The target is HypA from a Chloroflexota bacterium, a metallochaperone that helps deliver nickel to maturing hydrogenases.

Target sequence: MHEMRTAQRLVDEAVELMAEERAECVTDIEVVLDSAARLTADSVRQQFEVAAHGTPAEGAALHVRLAPGRYWCVDCTFEFSSLAPCGGACPRCGRRVLSLDGEAAAHVVAIGVAAP

The site is mostly β-sheet, with an exposed strand near the C-terminus and a helix alongside. The starting design is a 93-residue minibinder that pairs its second strand with that target strand and rests its third helix on the sheet.

Starting sequence: MTFEEVFAAYREVMSGPFRVGDRTWRTRPEYLGLKSDEEFEALKAEYTLEELFDVLFARHAEFIAEAQGLDPAEVARRFREELRRNPRYRALQ

In silico complex, binder last:
């Protein structure tokens, strides 16, 4: 369910960028996905295929790069970055942490379109 | 030269004839990583104009090279060739 909402947003972002560049379809999409997204590259690709069906992004090659998410420890009152899924535990106190990125944890960086 | 002028030249190269094989590549402005005129001015103090574009393009060159099965250095050379032909870039000289 979270994967499908993320995938749908990525399709929408890619199509918006395609339209701004006056292209008719997308062949490649570069995506940054941080640890706060609670997703793997494979799960994003699978859900993207479903979400992209019938859109100008259908069949686009999805190039996913993983990046550290941003997190906040309420107890220690500091921000840190981590590759651990959902931030893992606070590196100072070991307690649970909050994501600062939320749904902004995944985004389209660039697209490729067919050359004329 | 201003942040907007550099960014316009970069975007134009990325959307215009910046072709790798059978693809034309386009990058969102946020990919450059610059957030302010202060950040841009700091980079200008450290790099020549060509070096600045190489730095700003480097991560994108890696993505394109991986997607096309190429050496990142080859993509970077193509970027410089297209940049030198770009009217907005030439106006920055």
């Amino acid at each position: 369910m979270h994967e499908m909402r993320t995938a749908q947003r990525l399709v929408d972002e890619a199509v918006e960028l395609m339209a701004e560049e006056r292209a008719e379809c997308v062949t490649d999409i570069e995506v940054v996905l941080d640890s706060a997204a609670r997703l793997t590259a494979d799960s994003v690709r699978q859900q993207f295929e479903v979400a992209a069906h019938g859109t100008p992004a259908e069949g686009a090659a999805l190039h996913v790069r993983l990046a550290p998410g941003r997190y906040w420890c309420v107890d220690c009152t500091f921000e840190f970055s981590s590759l651990a899924p959902c931030g893992g535990a606070c590196p100072r106190c070991g307690r649970r942490v909050l994501s600062l990125d939320g749904e902004a944890a995944a985004h389209v960086v660039a697209i490729g379109v067919a050359a004329p | 030269m201003t942040f907007e002028e550099v960014f316009a030249a970069y975007r134009e190269v990325m959307s215009g004839p910046f072709r790798v094989g059978d693809r034309t590549w386009r990058t969102r402005p946020e990919y450059l990583g610059l957030k302010s005129d202060e950040e841009f001015e700091a980079l200008k103090a450290e790099y020549t104009l060509e070096e600045l574009f190489d730095v700003l393009f480097a991560r994108h060159a890696e993505f394109i090279a991986e997607a096309q099965g190429l050496d990142p250095a080859e993509v970077a050379r193509r970027f410089r060739e297209e940049l030198r032909r770009n009217p907005r870039y030439r106006a920055l000289q």

All structures here are computed, and every verdict on binding comes from a prediction of the interface rather than a measurement. Each mutant is built on the incumbent, the best design so far, and compared with it.

## Mutant 1: R23V/R26Q/R28E/F63Q

The binder's R23, R26 and R28 form salt bridges with target D28, E21 and E13 respectively, while its F63 lies against target E30 and R65. The prediction for these swaps: binding drops sharply. No reliable docked structure emerges. Losing the bridges and an aromatic ring together may be too much, but the blame can't be divided.

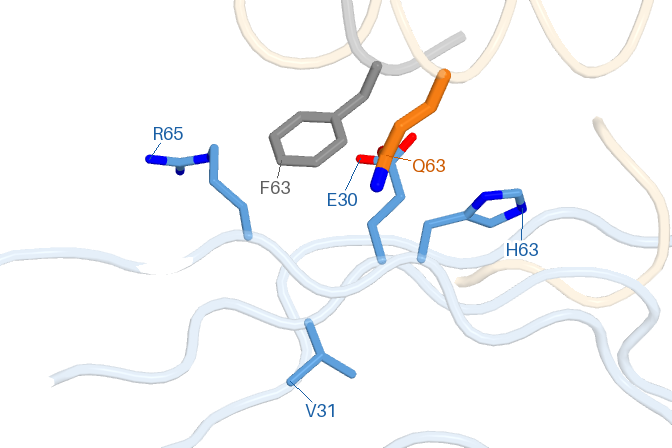
F63Q, overlaid on the incumbent's pose near target E30, H63 and R65, with the old side chain gray, the new one orange and target residues blue. Here and below, any dashes link polar atoms that lie close in one sampled model; the description keeps to bonds found in a majority of the models.

## Mutant 2: W25Y

W25, on the binder's pairing strand, covers target D28, E30, I111 and G112. As long as W25Y is included, the binder is predicted to trail the incumbent badly, and the model can't place it with confidence. Glycine leaves room on a sheet surface, and tryptophan's broad double ring probably fills the space over target G112 better than tyrosine can.

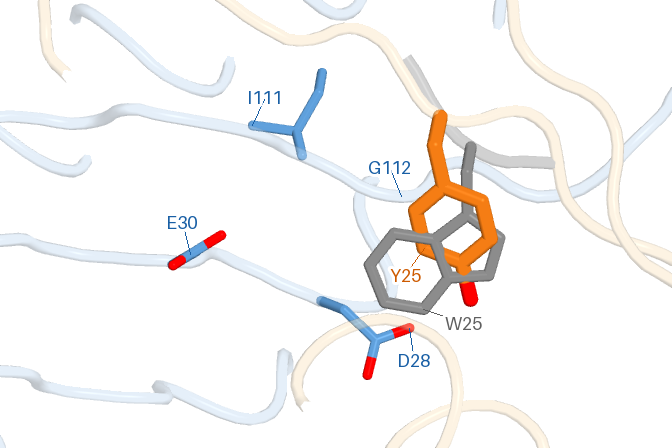
W25Y beside target D28, E30, I111 and G112.

## Mutant 3: R23L

R23 begins the pairing strand, resting on target D28 and pairing with its charge. Were the binder to take on R23L, the expected result would be a loss of binding. Leucine settles against target T27, and binder R19 lets go of target A115. The new hydrophobic contact apparently doesn't repay what is lost.

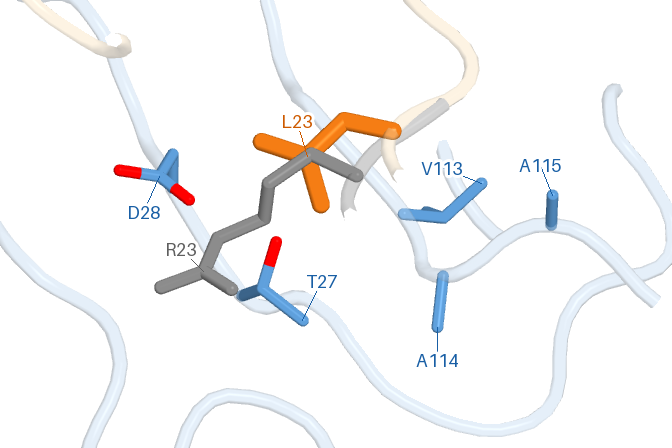
R23L near target T27, D28 and A115.

## Mutant 4: R23Y

This time an aromatic ring replaces the arginine that bridges to target D28. Given R23Y, the mutant is expected to fall far short of the incumbent. There is no trustworthy complex to inspect, but tyrosine does worse than leucine, which suggests that a rigid, bulky group fits poorly here.

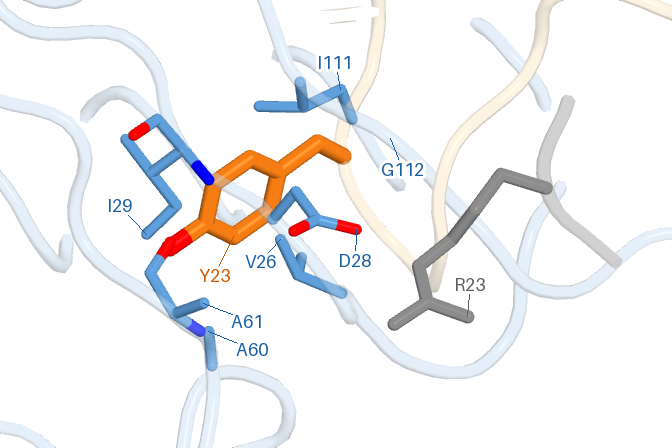
R23Y, overlaid on the incumbent's pose near target D28, I29 and G112.

## Mutant 5: R26Y

Binder R26 makes a salt bridge with target E21 and a backbone hydrogen bond with target I111. For R26Y, predicted binding goes up. Tyrosine keeps the backbone bond and lays its ring against both residues. That packing seems worth more than an exposed charge pair, even though binder R28 also loses its bridge to target E13. R26Y is carried forward.

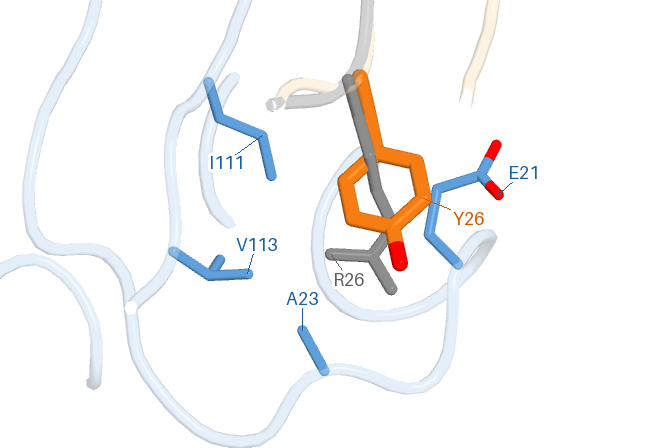
R26Y with target E21, I111 and V113.

## Mutant 6: R23H/Y26R/T27L/Y31K

In the incumbent, R23 engages target T27 and D28, Y26 sits on target E21 and I111, and the binder's own T27 touches target A110. Y31, in the following loop, rests on target H107 and V109. With these swaps included, the binder is predicted to lag far behind the incumbent.

H23 still hydrogen-bonds to target T27, L27 still meets target A110, and R26 bridges to target E20 and E21, but K31 finds no lasting partner. Giving up the tyrosines is a plausible cause, and the added salt bridges don't rescue the combination.

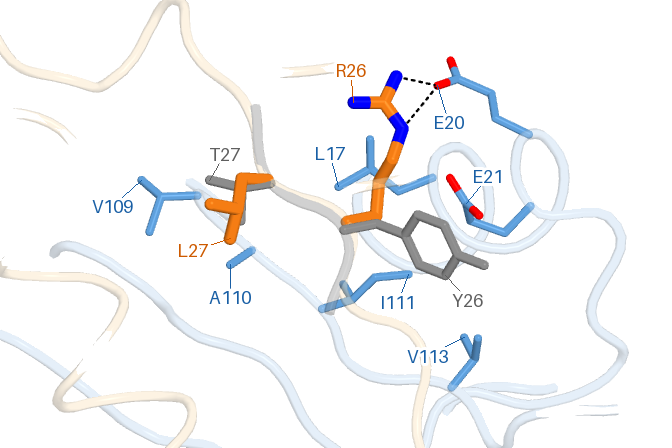
Y26R and T27L near target L17, E20, E21, A110 and I111.

## Mutant 7: D22G

D22, in the binder loop just before the pairing strand, makes a backbone hydrogen bond with target A115. Making this swap would bring a large predicted loss of binding. G22 only grazes that alanine. Glycine can form the same bond in principle, so its flexibility is the likely problem: a side chain can matter by holding the backbone in shape.

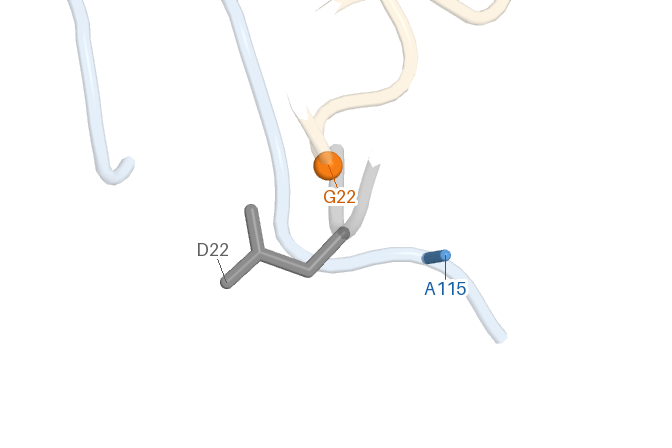
D22G next to target A115.

## Mutant 8: R23I/T27V/Y31R/H60Q

Binder R23 contacts target T27 and D28, binder T27 meets target A110, and Y31 covers target H107 and V109. H60, on the third helix, has no consistent partner. Given these swaps, the mutant is expected to bind less well than the incumbent.

I23 moves onto target G112, V27 stays on target A110, and Q60 brushes target V109. R31 keeps target H107 but not V109. That lost packing may contribute, as may the missing bridge to target D28.

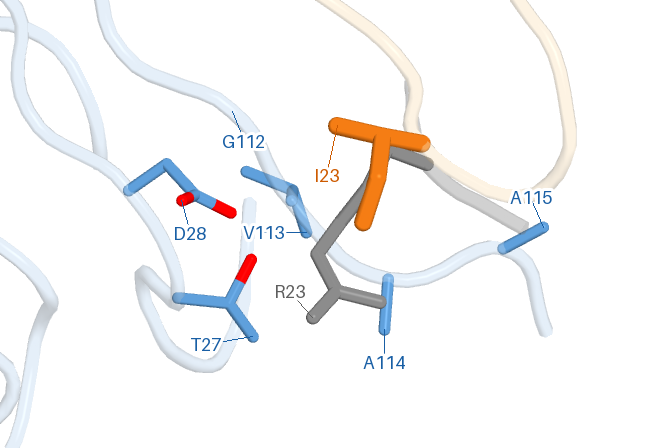
R23I near target T27, D28 and G112.

## Mutant 9: R23G/T27I/R28Y/G33E

Binder R23 again starts out on target T27 and D28, and binder T27 on target A110. R28 offers just a backbone bond to target V109, and loop residue G33 has no regular contact. The call on this set: predicted binding rises.

Y28 keeps the backbone bond and spreads across target L17, V109, A110 and I111, a hydrophobic patch where helix meets sheet. E33 forms a salt bridge with target R65, while G23 and I27 touch the target only lightly. The new ring and charge pair look like the useful parts, though neither is tested alone. Evidently the bridge to target D28 is dispensable in this setting. All four swaps join the incumbent.

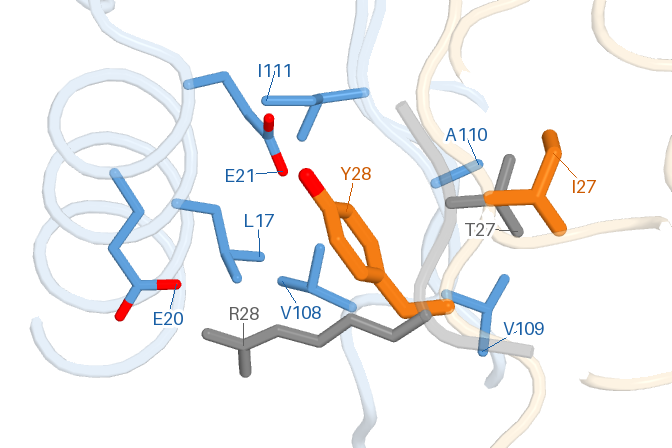
R28Y and T27I near target L17, V109, A110 and I111.

## Mutant 10: Y31T

Binder Y31 now lies across target V32, H107 and V109. As long as it carries Y31T, the binder is predicted to underperform the incumbent by a wide margin. Threonine holds no stable contact, the binder shifts, and D22 loses its backbone bond to target A115. The tyrosine probably anchors this end of the interface with a reach that threonine lacks.

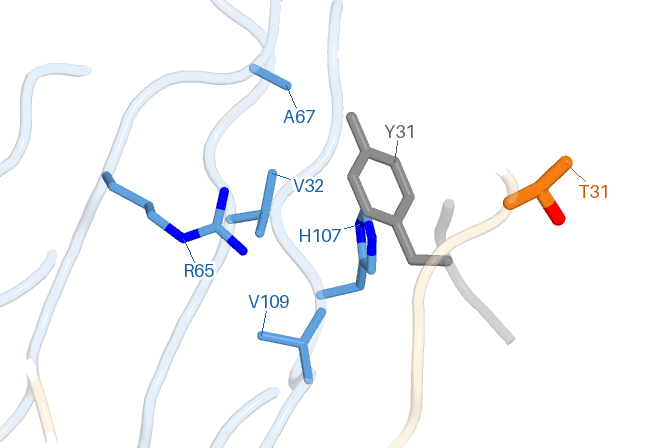
Y31T near target V32, H107 and V109.

## Mutant 11: Y26N/R59Q/E66F/A67S

Y26 packs against target E21 and I111. On the binder's third helix, R59 lies against target R65, E66 hydrogen-bonds to target H63, and A67 skims target D28 and H63. Were the binder to take on these swaps, predicted binding would fall steeply. The model finds no convincing arrangement. Asparagine can't supply the ring's packing, but the helix swaps could be equally responsible.

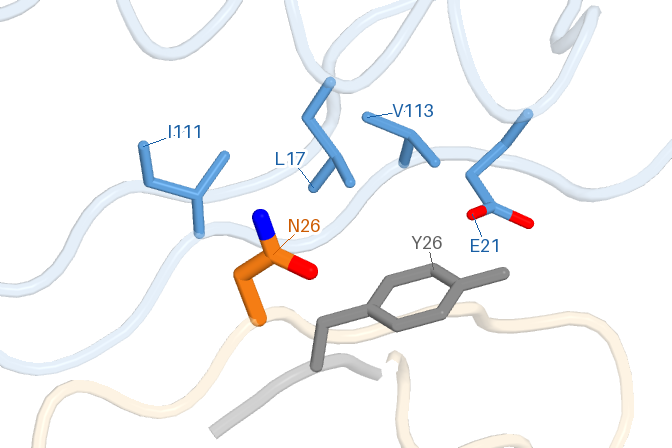
Y26N near target L17, E21 and I111.

## Mutant 12: Y26M/Y28F/R59L/E66S

Binder Y26 and Y28 together cover target L17, E21 and V109 through I111, while R59 and E66 meet target R65 and H63. Given this combination, the mutant is expected to come in far below the incumbent. Its placement is too uncertain to read contacts from. Keeping the strand hydrophobic is not enough here, though we can't say whether the tyrosines or the helix residues are missed more.

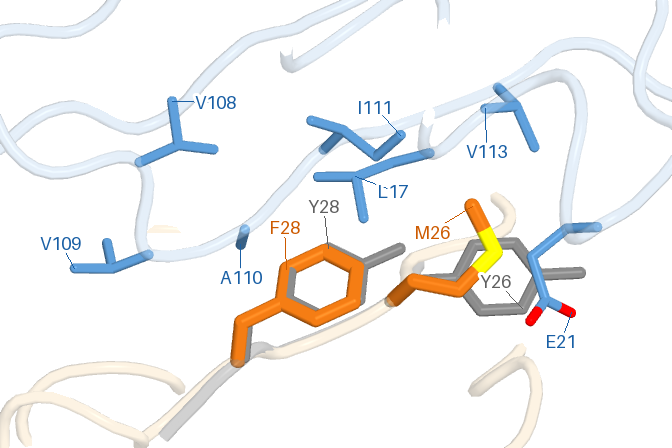
Y26M and Y28F near target L17, E21, V109 and I111.

## Mutant 13: Y26H/Y31W/H60Y/E66P

Y26 rests on target E21 and I111, and Y31 on target V32, H107 and V109. Binder H60 is just within reach of target E30, and E66 bonds to target H63. The forecast for these swaps: binding goes down heavily. No credible complex forms in the model. Proline may disrupt the third helix, so this says little about the individual ring swaps.

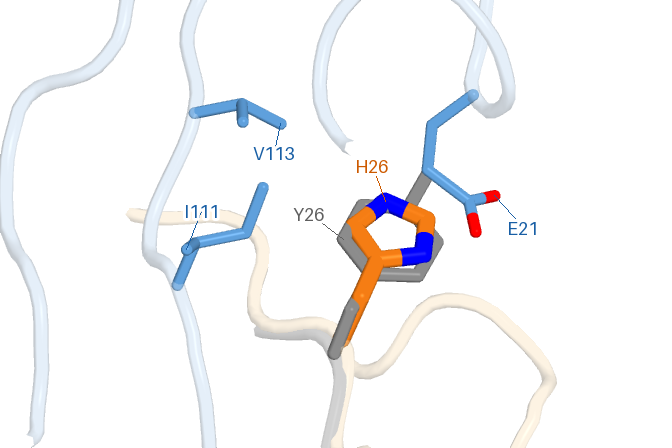
Y26H near target E21, I111 and V113.

## Mutant 14: R59A

Binder R59 packs against target R65, putting two positive charges close together. With R59A included, the binder is predicted to outbind the incumbent. Alanine still touches that arginine. Binder H60 now hydrogen-bonds to target E30 and packs against target V109, and A67 rests on target D28. Removing repulsion and bulk probably lets the helix seat more snugly. R59A is carried forward.

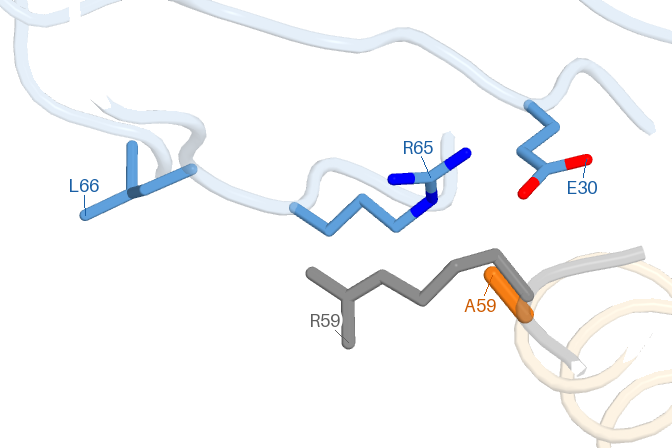
R59A near target E30 and R65.

## Mutant 15: F63Y

The binder's F63 sits amid target D28, I29, E30, H63, A110 and I111. Were it to become tyrosine, the modelled result would be a large loss of binding. Y63 contacts only target E30 and R65, and binder D22 loses its bond to target A115. The added hydroxyl likely has no room or suitable partner in the original spot, forcing the ring to move.

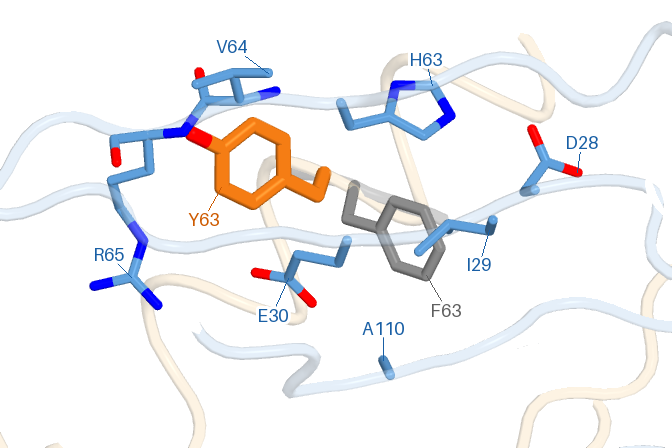
F63Y near target D28, I29, E30, R65 and A110.

## Mutant 16: G23K/E33D/F63Y/A67P

Binder G23 grazes target V113 and A115, E33 bridges to target R65, F63 nestles into the sheet around target I29, and A67 touches target D28. Given these swaps, the mutant is expected to bind far more weakly than the incumbent. The model settles on no dependable pose. F63Y is costly by itself, and a helix proline and a shorter acid may add to the damage.

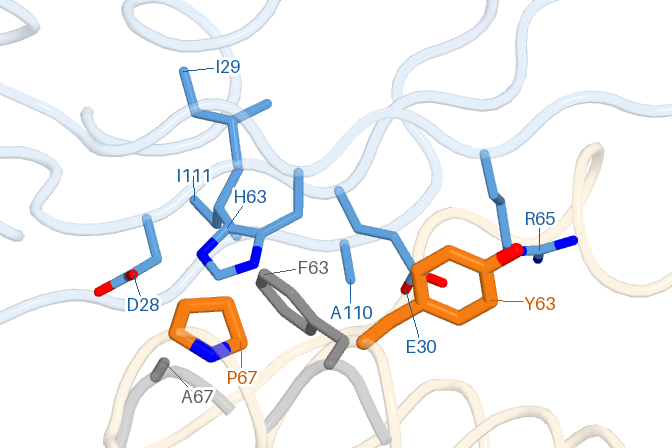
F63Y and A67P, overlaid on the incumbent's pose near target D28, I29, E30 and H63.

## Mutant 17: T24M

T24, on the binder's pairing strand, makes a backbone hydrogen bond with target V113. For T24M, predicted binding stays about the same. Methionine keeps the bond and adds packing on target V113 and P116, while binder A67 slips off target D28. The backbone seems to do the main work here. The incumbent keeps T24.

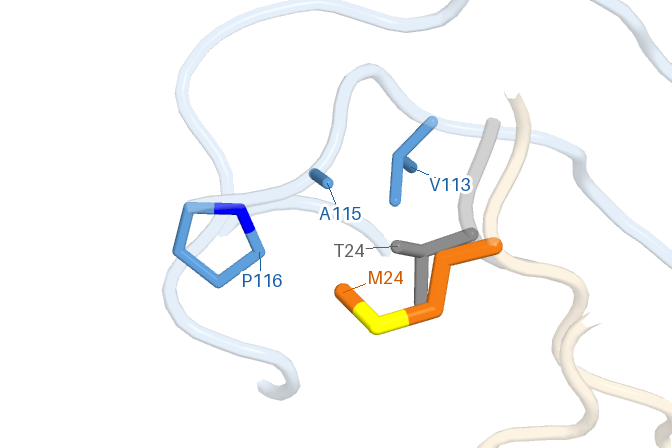
T24M near target V113, A115 and P116.

## What this target wants

The best design overall is mutant 14, which carries R23G/R26Y/T27I/R28Y/G33E/R59A. It has a confidently modelled interface and is predicted to bind far better than the starting design.

Final sequence: MTFEEVFAAYREVMSGPFRVGDGTWYIYPEYLELKSDEEFEALKAEYTLEELFDVLFAAHAEFIAEAQGLDPAEVARRFREELRRNPRYRALQ

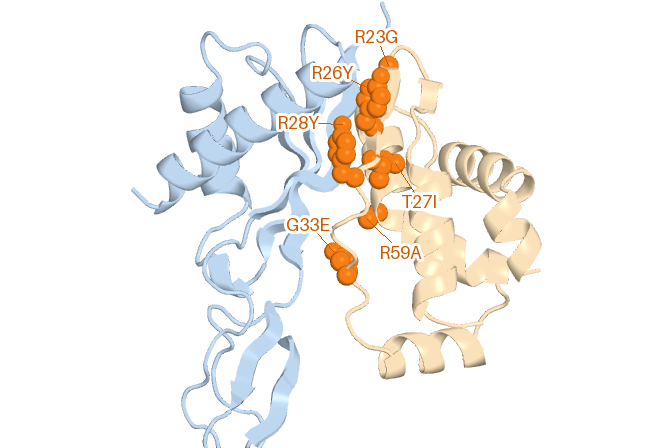
The final complex, with the target pale blue, the binder pale orange and side chains that differ from the start as orange spheres.

The predictions favor a binder strand whose backbone pairs with target A115, V113, I111 and V109, through binder positions 22, 24, 26 and 28. Along that strand they favor broad aromatic side chains: W25 over target G112, Y26 on target E21 and I111, and Y28 on the patch around target L17, where it also hydrogen-bonds to target E21. Y31 extends the cover to target V32, H107 and V109. Support for Y28 is less direct, since it arrives with other swaps.

On the third helix, the predictions favor phenylalanine at 63 and a small, neutral residue at 59, with H60 reaching target E30. An acid at binder position 33 complements target R65, though its separate value is untested. Position 24 tolerates methionine as well as threonine.

The changes to avoid, by the same predictions, are glycine at 22, leucine or tyrosine at 23, tyrosine at 25 or 63, a short side chain at 31, and a positive charge crowding target R65. Despite the acidic residues around this site, well-fitted rings generally fare better in the models than arginines reaching for salt bridges.